Mutating a nanobody against a YbaB/EbfC family protein

The target, a YbaB/EbfC family nucleoid-associated protein from Aestuariivivens sediminis, or possibly one domain of it: MFGDMMSMMGKLKETQKKVEETKRCLDTISINALSDDGNIKITITANRIIKDIDINDSLLQDKVQLEKDLIFTLNKAIEQATKVNETELAAVAKEGLPNIPGLDMFK

The starting binder, a nanobody: QVQLQESGGGLVQAGGSLRLSCAASGNTYVIIVMGWYRQAPGKEREFVAAIRVTGRTNYADSVKGRFTISRDNAKNTVYLQMNSLKPEDTAVYYCASLDVLYWGQGTQVTVSS

In silico complex, binder last:
Amino acid sequence: MFGDMMSMMGKLKETQKKVEETKRCLDTISINALSDDGNIKITITANRIIKDIDINDSLLQDKVQLEKDLIFTLNKAIEQATKVNETELAAVAKEGLPNIPGLDMFK
Amino acid sequence: QVQLQESGGGLVQAGGSLRLSCAASGNTYVIIVMGWYRQAPGKEREFVAAIRVTGRTNYADSVKGRFTISRDNAKNTVYLQMNSLKPEDTAVYYCASLDVLYWGQGTQVTVSS
């Protein structure tokens, strides 16, 4: 009992270190989100930091359409970044747990 | 719709090396897990190697130490460096996107003794 608890606590600490390392790695992963017509490209990190916004000049003459497309594309970028972020952090957290037969939920 | 295109297969003598490439296209979403499977004549398709967008890897025991998987996230491309090839590595090698379940068409690797 106590030996099992100490071993599990050691694995939890190792997992916490890996989670922090993964969070730092996620800053280096760039995700490009495009508007439906491709006229807006958002580059965001897997930690949801926006790195770049590229807007085609054709939109500069239509403020209403630009604002609509930008909101849509920003939210798309955040969703894509969130999926990568949560999936990778969950995978690292699972690696630190004791093996459970038949558990393949993060493939 | 994602498309996966393999290249780099061919004929090689035992002990030789090949490098497979797989370029993903057609979807702007990040593919989180990419990998390689292989299928020899008359056998089931089997796992070879996988790599996550973070760079973490997994290998089948039969290829550990001989094969190295890598990826270039900017190019949406995954690579399989195959060293110390054996005749039992002969198979069609398929690139796969494991998180969205797409397969490439396969590239033949033939290792002669």

The nanobody's CDR1 loop rests against target I31, V84 and T87. CDR2 lies alongside target T22, C25, I29, E88 and V92. Numbering is sequential along each chain, and residues are the binder's unless marked as the target's. All structures and binding effects here come from computation, not from experiment. Each mutant is built on and compared with the template, the best design so far.

What happens with T to K at position 28, V to D at 30, I to L at 32 and R to Y at 52?

Prediction: Computed binding goes down sharply, and the mutant cannot be placed reliably. D30 puts a charge where valine touched hydrophobic target I31, and Y52 cannot keep arginine's salt bridge to target E88. Either could be costly.

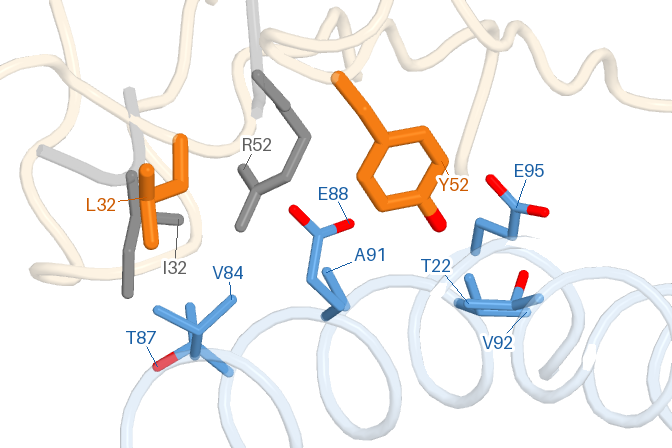
R to Y at 52 and I to L at 32 near target V84, T87 and E88, with old side chains gray, new ones orange and target residues blue. The close-ups each come from a single predicted structure, whose polar contacts are dashed; only those that persist from model to model count as bonds in the text.

How about V to I at position 53 with R to I at 56?

Prediction: The pair is predicted to be harmless but no help. The larger I53 keeps target I29 and E88 and also reaches V84. I56 gives up arginine's hydrogen bond to target T22 and its contact with V92. Gain and loss may cancel, and the template stays.

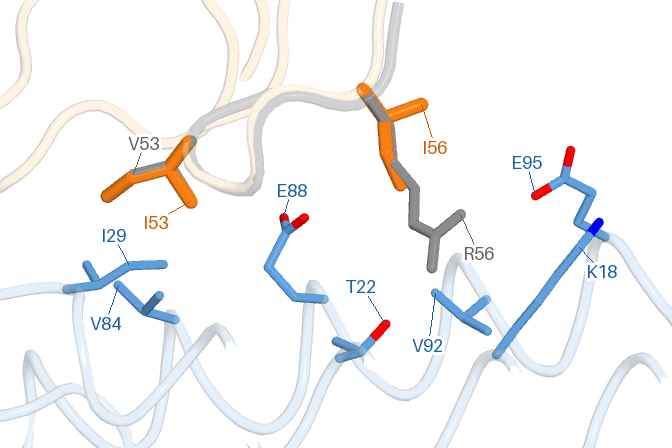
V to I at 53 and R to I at 56, with target T22, I29, V84 and V92.

What does T to D at position 28 do together with V to I at 53?

Prediction: The mutant is predicted to bind more tightly. T28 only grazed target N32 and Q80, whereas D28 hydrogen-bonds to Q80 through its own backbone. I53 again adds target V84, although R56 loses its hold on target T22 and V92. Neither mutation is tested alone, and both enter the template.

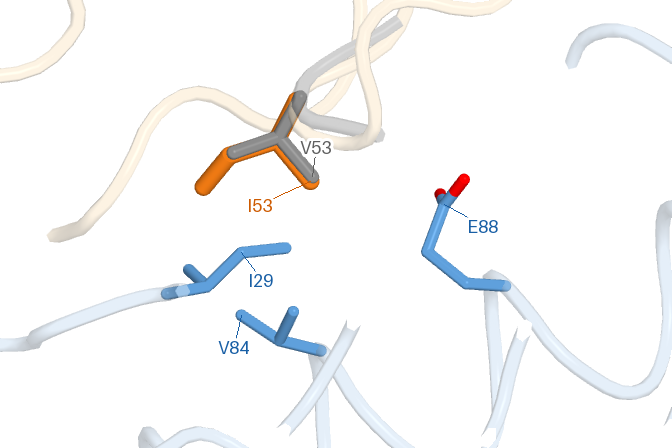
V to I at 53 among target I29, V84 and E88.

What follows from R to Y at position 52 and R to Q at 56?

Prediction: The modelled interface deteriorates severely, leaving no dependable pose. R56 only brushes the target in this template, while R52 pairs with target E88, so losing the charge at 52 seems the likelier cause.

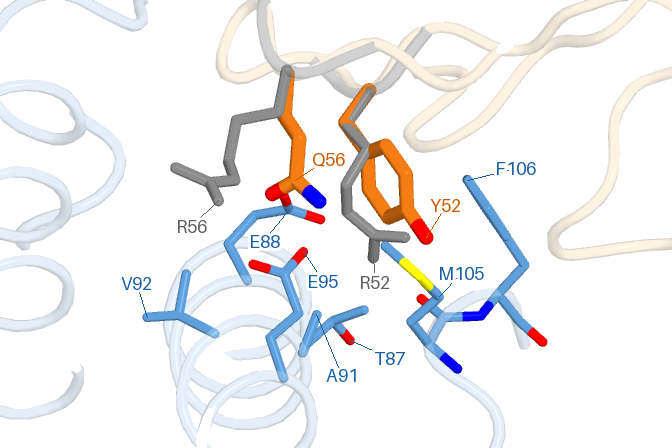
R to Y at 52 and R to Q at 56, overlaid on the template's pose, with target E88, V92 and E95.

How does the binder take Y to N at position 29, R to S at 52, N to D at 58 and L to Y at 98?

Prediction: It is predicted to bind more weakly. S52 hydrogen-bonds to target E88 but cannot form a salt bridge. The binder shifts, bringing D58 to target L97 and Y98 to target L103 and F106, while position 29 stays marginal. The new contacts apparently do not make up for what is lost.

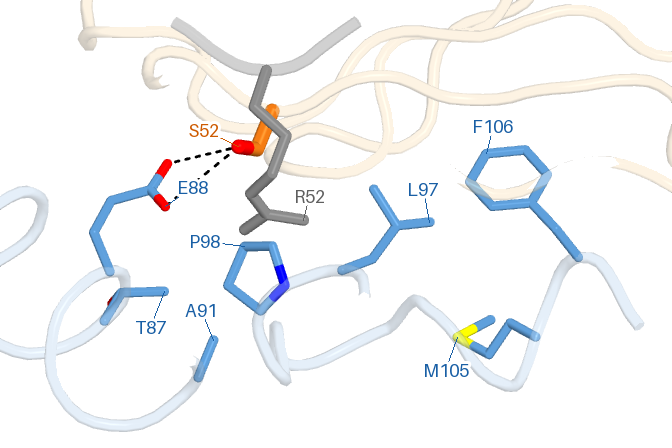
R to S at 52, with target E88 and P98.

What about Y to N at position 29 and V to I at 30?

Prediction: Computed binding hardly changes. Y29 only skimmed target Q80, so N29 has little to lose, and I30 meets target I31 and V84 just as valine did. The backbone hydrogen bond from D28 to target Q80 also disappears, suggesting it is not essential. The template is kept.

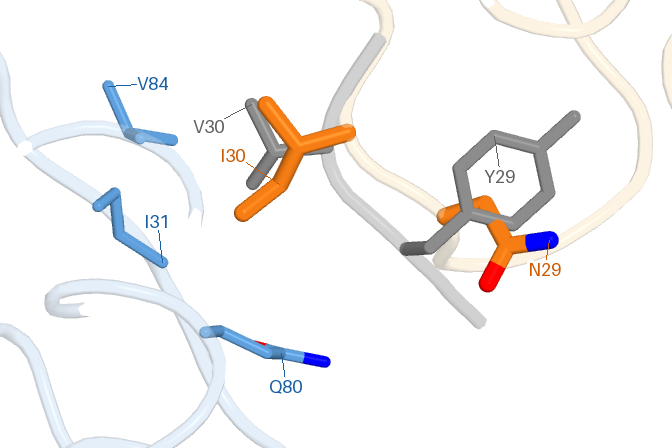
V to I at 30 and Y to N at 29, with target I31, Q80 and V84.

What is the effect of V to R at position 30, T to E at 54, D to E at 99 and L to I at 101?

Prediction: These mutations are predicted to impair binding greatly, and no credible pose emerges. R30 brings charge to the hydrophobic patch of target I31 and V84. E54 replaces a hydrogen-bond donor to target E88 with a charge that should repel it. Positions 99 and 101 had no lasting contacts and are weaker suspects.

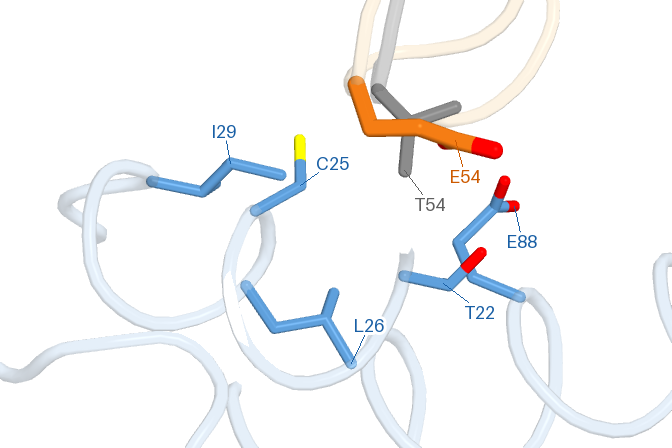
T to E at 54, overlaid on the template's pose, with target C25, I29 and E88.

What comes of R to H at position 52, I to A at 53, T to S at 54 and R to Y at 56?

Prediction: The combination is predicted to be very harmful, with the binder's placement uncertain. Histidine is shorter than arginine and mostly uncharged, a poor partner for target E88. A53 and S54 remove carbon from side chains that touched target I29 and C25. The grip around target E88 probably weakens from several sides.

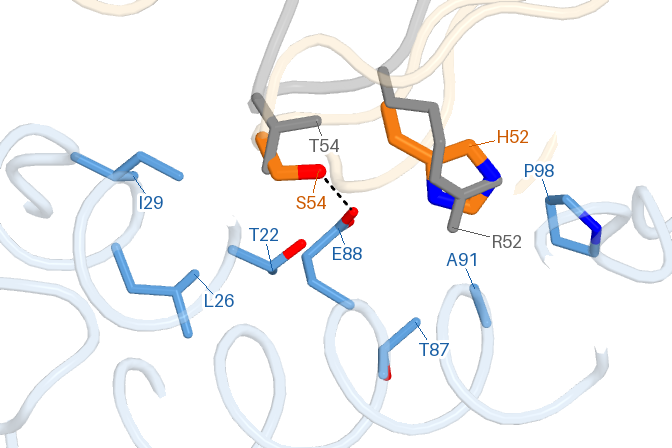
R to H at 52 and T to S at 54, with target L26, I29 and E88.

How does the design fare with V to I at position 30, I to T at 32, R to S at 52 and L to W at 98?

Prediction: It is predicted to bind far more weakly. In a shifted pose, W98 nestles against target T87, P98, I100 and P101, and I30 adds target Q80. However, the smaller, polar T32 loses target T87 and E88, and S52 again trades the salt bridge for a hydrogen bond. Keeping the original anchors seems to matter more than adding contacts.

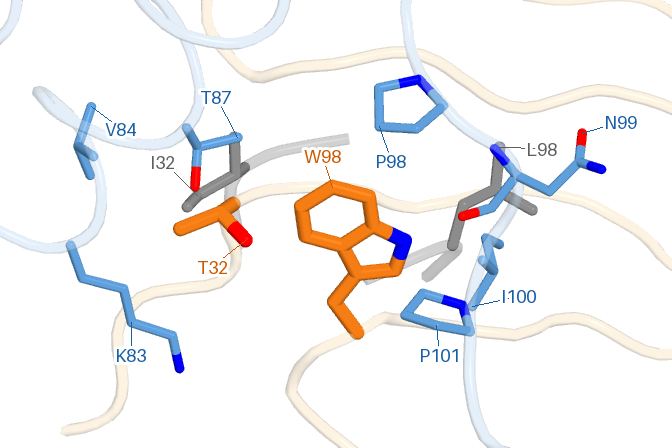
I to T at 32 and L to W at 98, with target K83, V84, P98 and I100.

What happens with A to M at position 50, N to K at 58, L to G at 98 and V to L at 100?

Prediction: The modelled interface improves. None of the old residues held the target steadily. Now, with the pose adjusted, M50 and K58 lie against target M105, and L100 against target F106. Their long carbon chains suit these hydrophobic residues near the target's C terminus. G98 makes only glancing contact and may simply leave room, while R56 regains target V92. All four mutations join the template, with the credit shared.

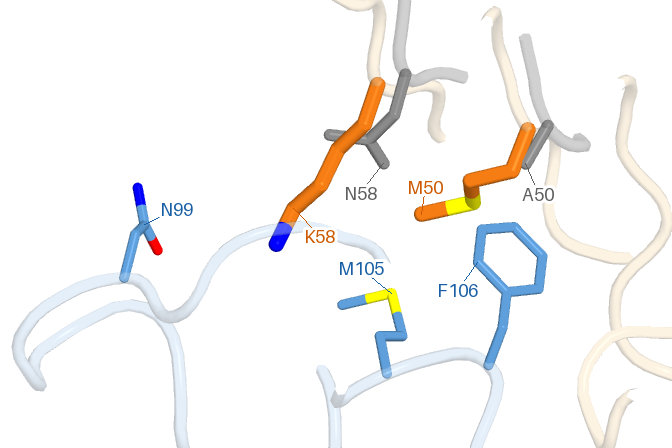
N to K at 58 and A to M at 50, with target M105 and F106.

What about V to A at position 30, I to N at 53, D to N at 99 and L to Y at 100?

Prediction: Computed binding falls steeply, and no trustworthy pose is found. A30 offers less surface to target I31 and V84, N53 puts a polar amide by target I29, and Y100 changes the shape facing target F106. Disturbing several hydrophobic contacts together is a plausible cause.

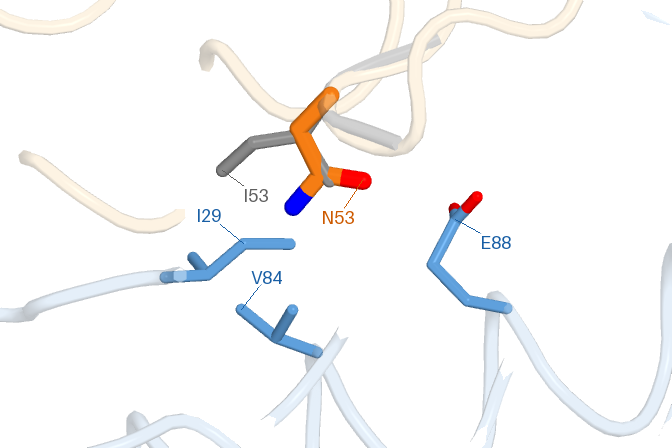
I to N at 53, overlaid on the template's pose, with target I29, V84 and E88.

What results from M to A at position 50, R to S at 56, K to N at 58 and L to F at 100?

Prediction: The mutant is predicted to bind more weakly. Back at their starting identities, positions 50 and 58 release target M105, and F100 fails to hold target F106. S56 loses the salt bridge that the template's R56 makes with target E95. The pose moves, and T54 loses its hydrogen bond to target E88. This fits a useful role for the C-terminal contacts without isolating it.

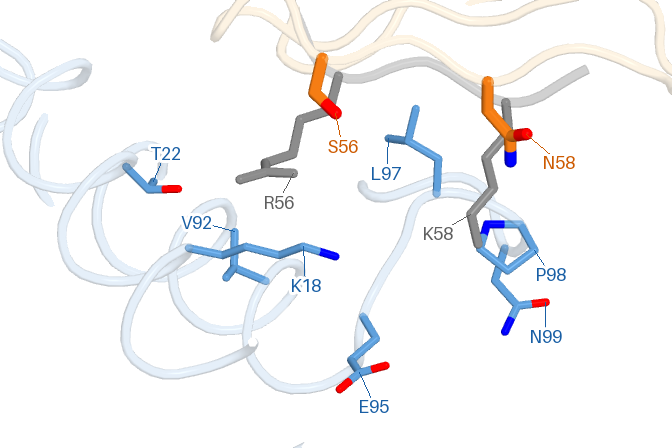
R to S at 56 and K to N at 58, with target V92, E95 and L97.

How do V to M at position 30, M to F at 50, K to S at 58 and G to I at 98 play out?

Prediction: The modelled interface deteriorates badly. M30 keeps target I31 but not V84, and neither F50 nor S58 holds target M105. I98 does reach target F106, but the displaced binder loses the salt bridges from D28 to target K76 and from R56 to target E95. Hydrophobicity evidently needs the appropriate shape too.

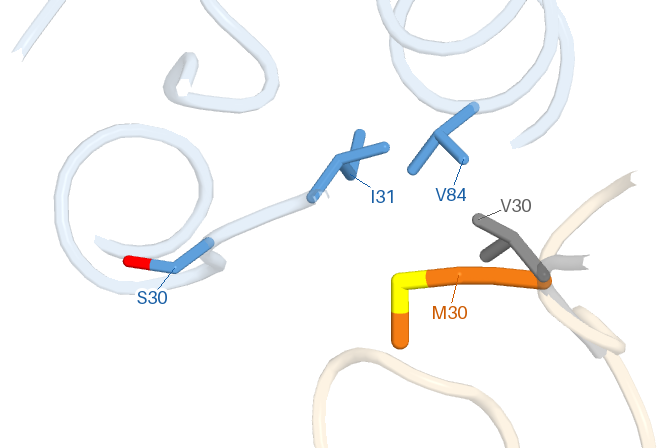
V to M at 30, with target I31 and V84.

What is the effect of I to L at position 53, R to L at 56, G to E at 98 and L to H at 100?

Prediction: The set is predicted to impair binding heavily. The pose changes, and L53 keeps target I29 but swaps E88 for V84. L56 escapes the like charge of target K18 yet forfeits the salt bridge to target E95. The polar E98 and H100 both leave target F106, which may add to the damage.

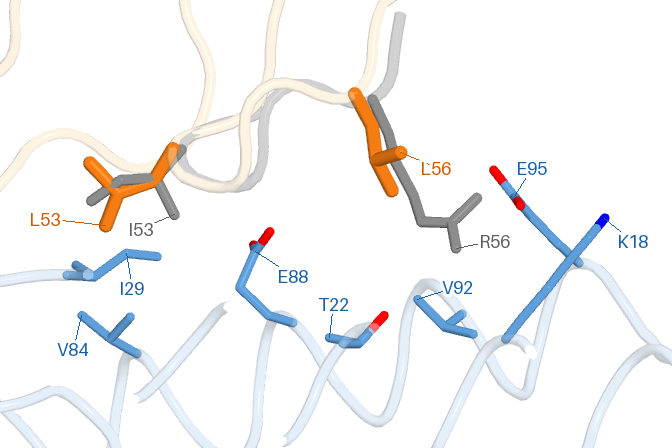
I to L at 53 and R to L at 56, with target K18, I29, V84 and E95.

What does R to Y at position 52 do alongside T to K at 54?

Prediction: Computed binding drops a long way, with no convincing pose. Both original residues bonded to target E88. Lysine might seem a substitute source of positive charge, but it is probably too long for threonine's place beside target C25.

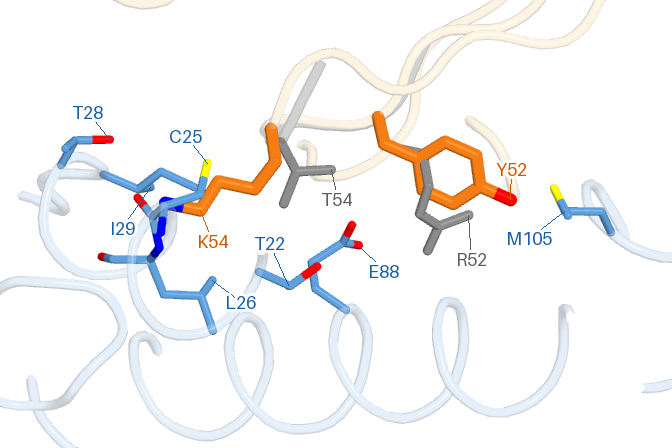
T to K at 54 and R to Y at 52, overlaid on the template's pose, with target C25 and E88.

What follows from D to M at position 28, I to Y at 32, M to R at 50 and G to L at 98?

Prediction: The mutant is predicted to bind much more weakly. M28 loses the salt bridge to target K76 and the hydrogen bonds to target L34 and Q80. The bulky Y32 keeps target V84 and T87 but not K83 or E88. R50 leaves target M105, and L98 finds no partner. The shifted pose also loosens V30, R52 and T54, so the cause is probably spread out.

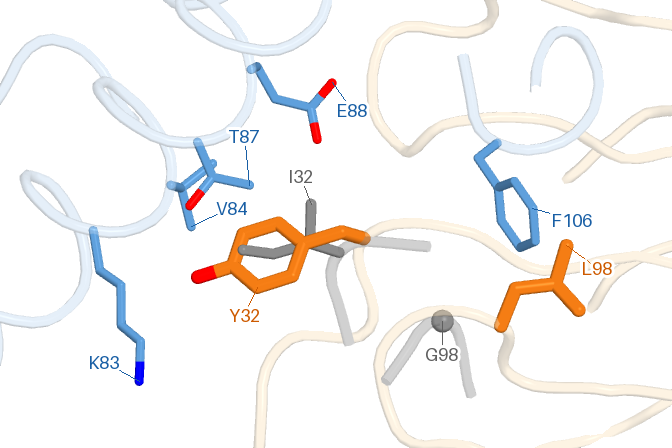
I to Y at 32 and G to L at 98, with target V84, T87 and F106.

The best design carries D28, M50, I53, K58, G98 and L100. It is predicted to bind far more tightly than the start, though its modelled interface is only moderately certain.

Its sequence: QVQLQESGGGLVQAGGSLRLSCAASGNDYVIIVMGWYRQAPGKEREFVAMIRITGRTKYADSVKGRFTISRDNAKNTVYLQMNSLKPEDTAVYYCASGDLLYWGQGTQVTVSS

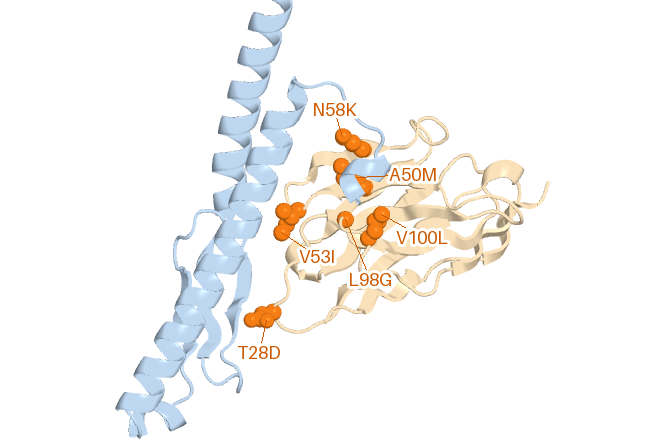
The final complex, with the target pale blue, the binder pale orange and side chains that differ from the start as orange spheres.

What does this target want from a binder?

The predictions favor arginine at 52 and threonine at 54, both bonded to target E88. Every mutant that replaces either fares worse, though always with other mutations present. They also favor branched hydrophobic residues around target I29, I31, V84 and T87: valine or isoleucine at 30, and isoleucine at 32 and 53.

At the edges, the favored design pairs D28 with target K76 and R56 with target E95. It holds target M105 with the long chains of M50 and K58, and target F106 with L100, helped by V33, Y37 and F47. Glycine sits at 98.

The predictions argue against charge at 30, small or polar residues at 32 and 53, aromatic rings at 52 and 100, and new contacts gained at the expense of the hold on target E88.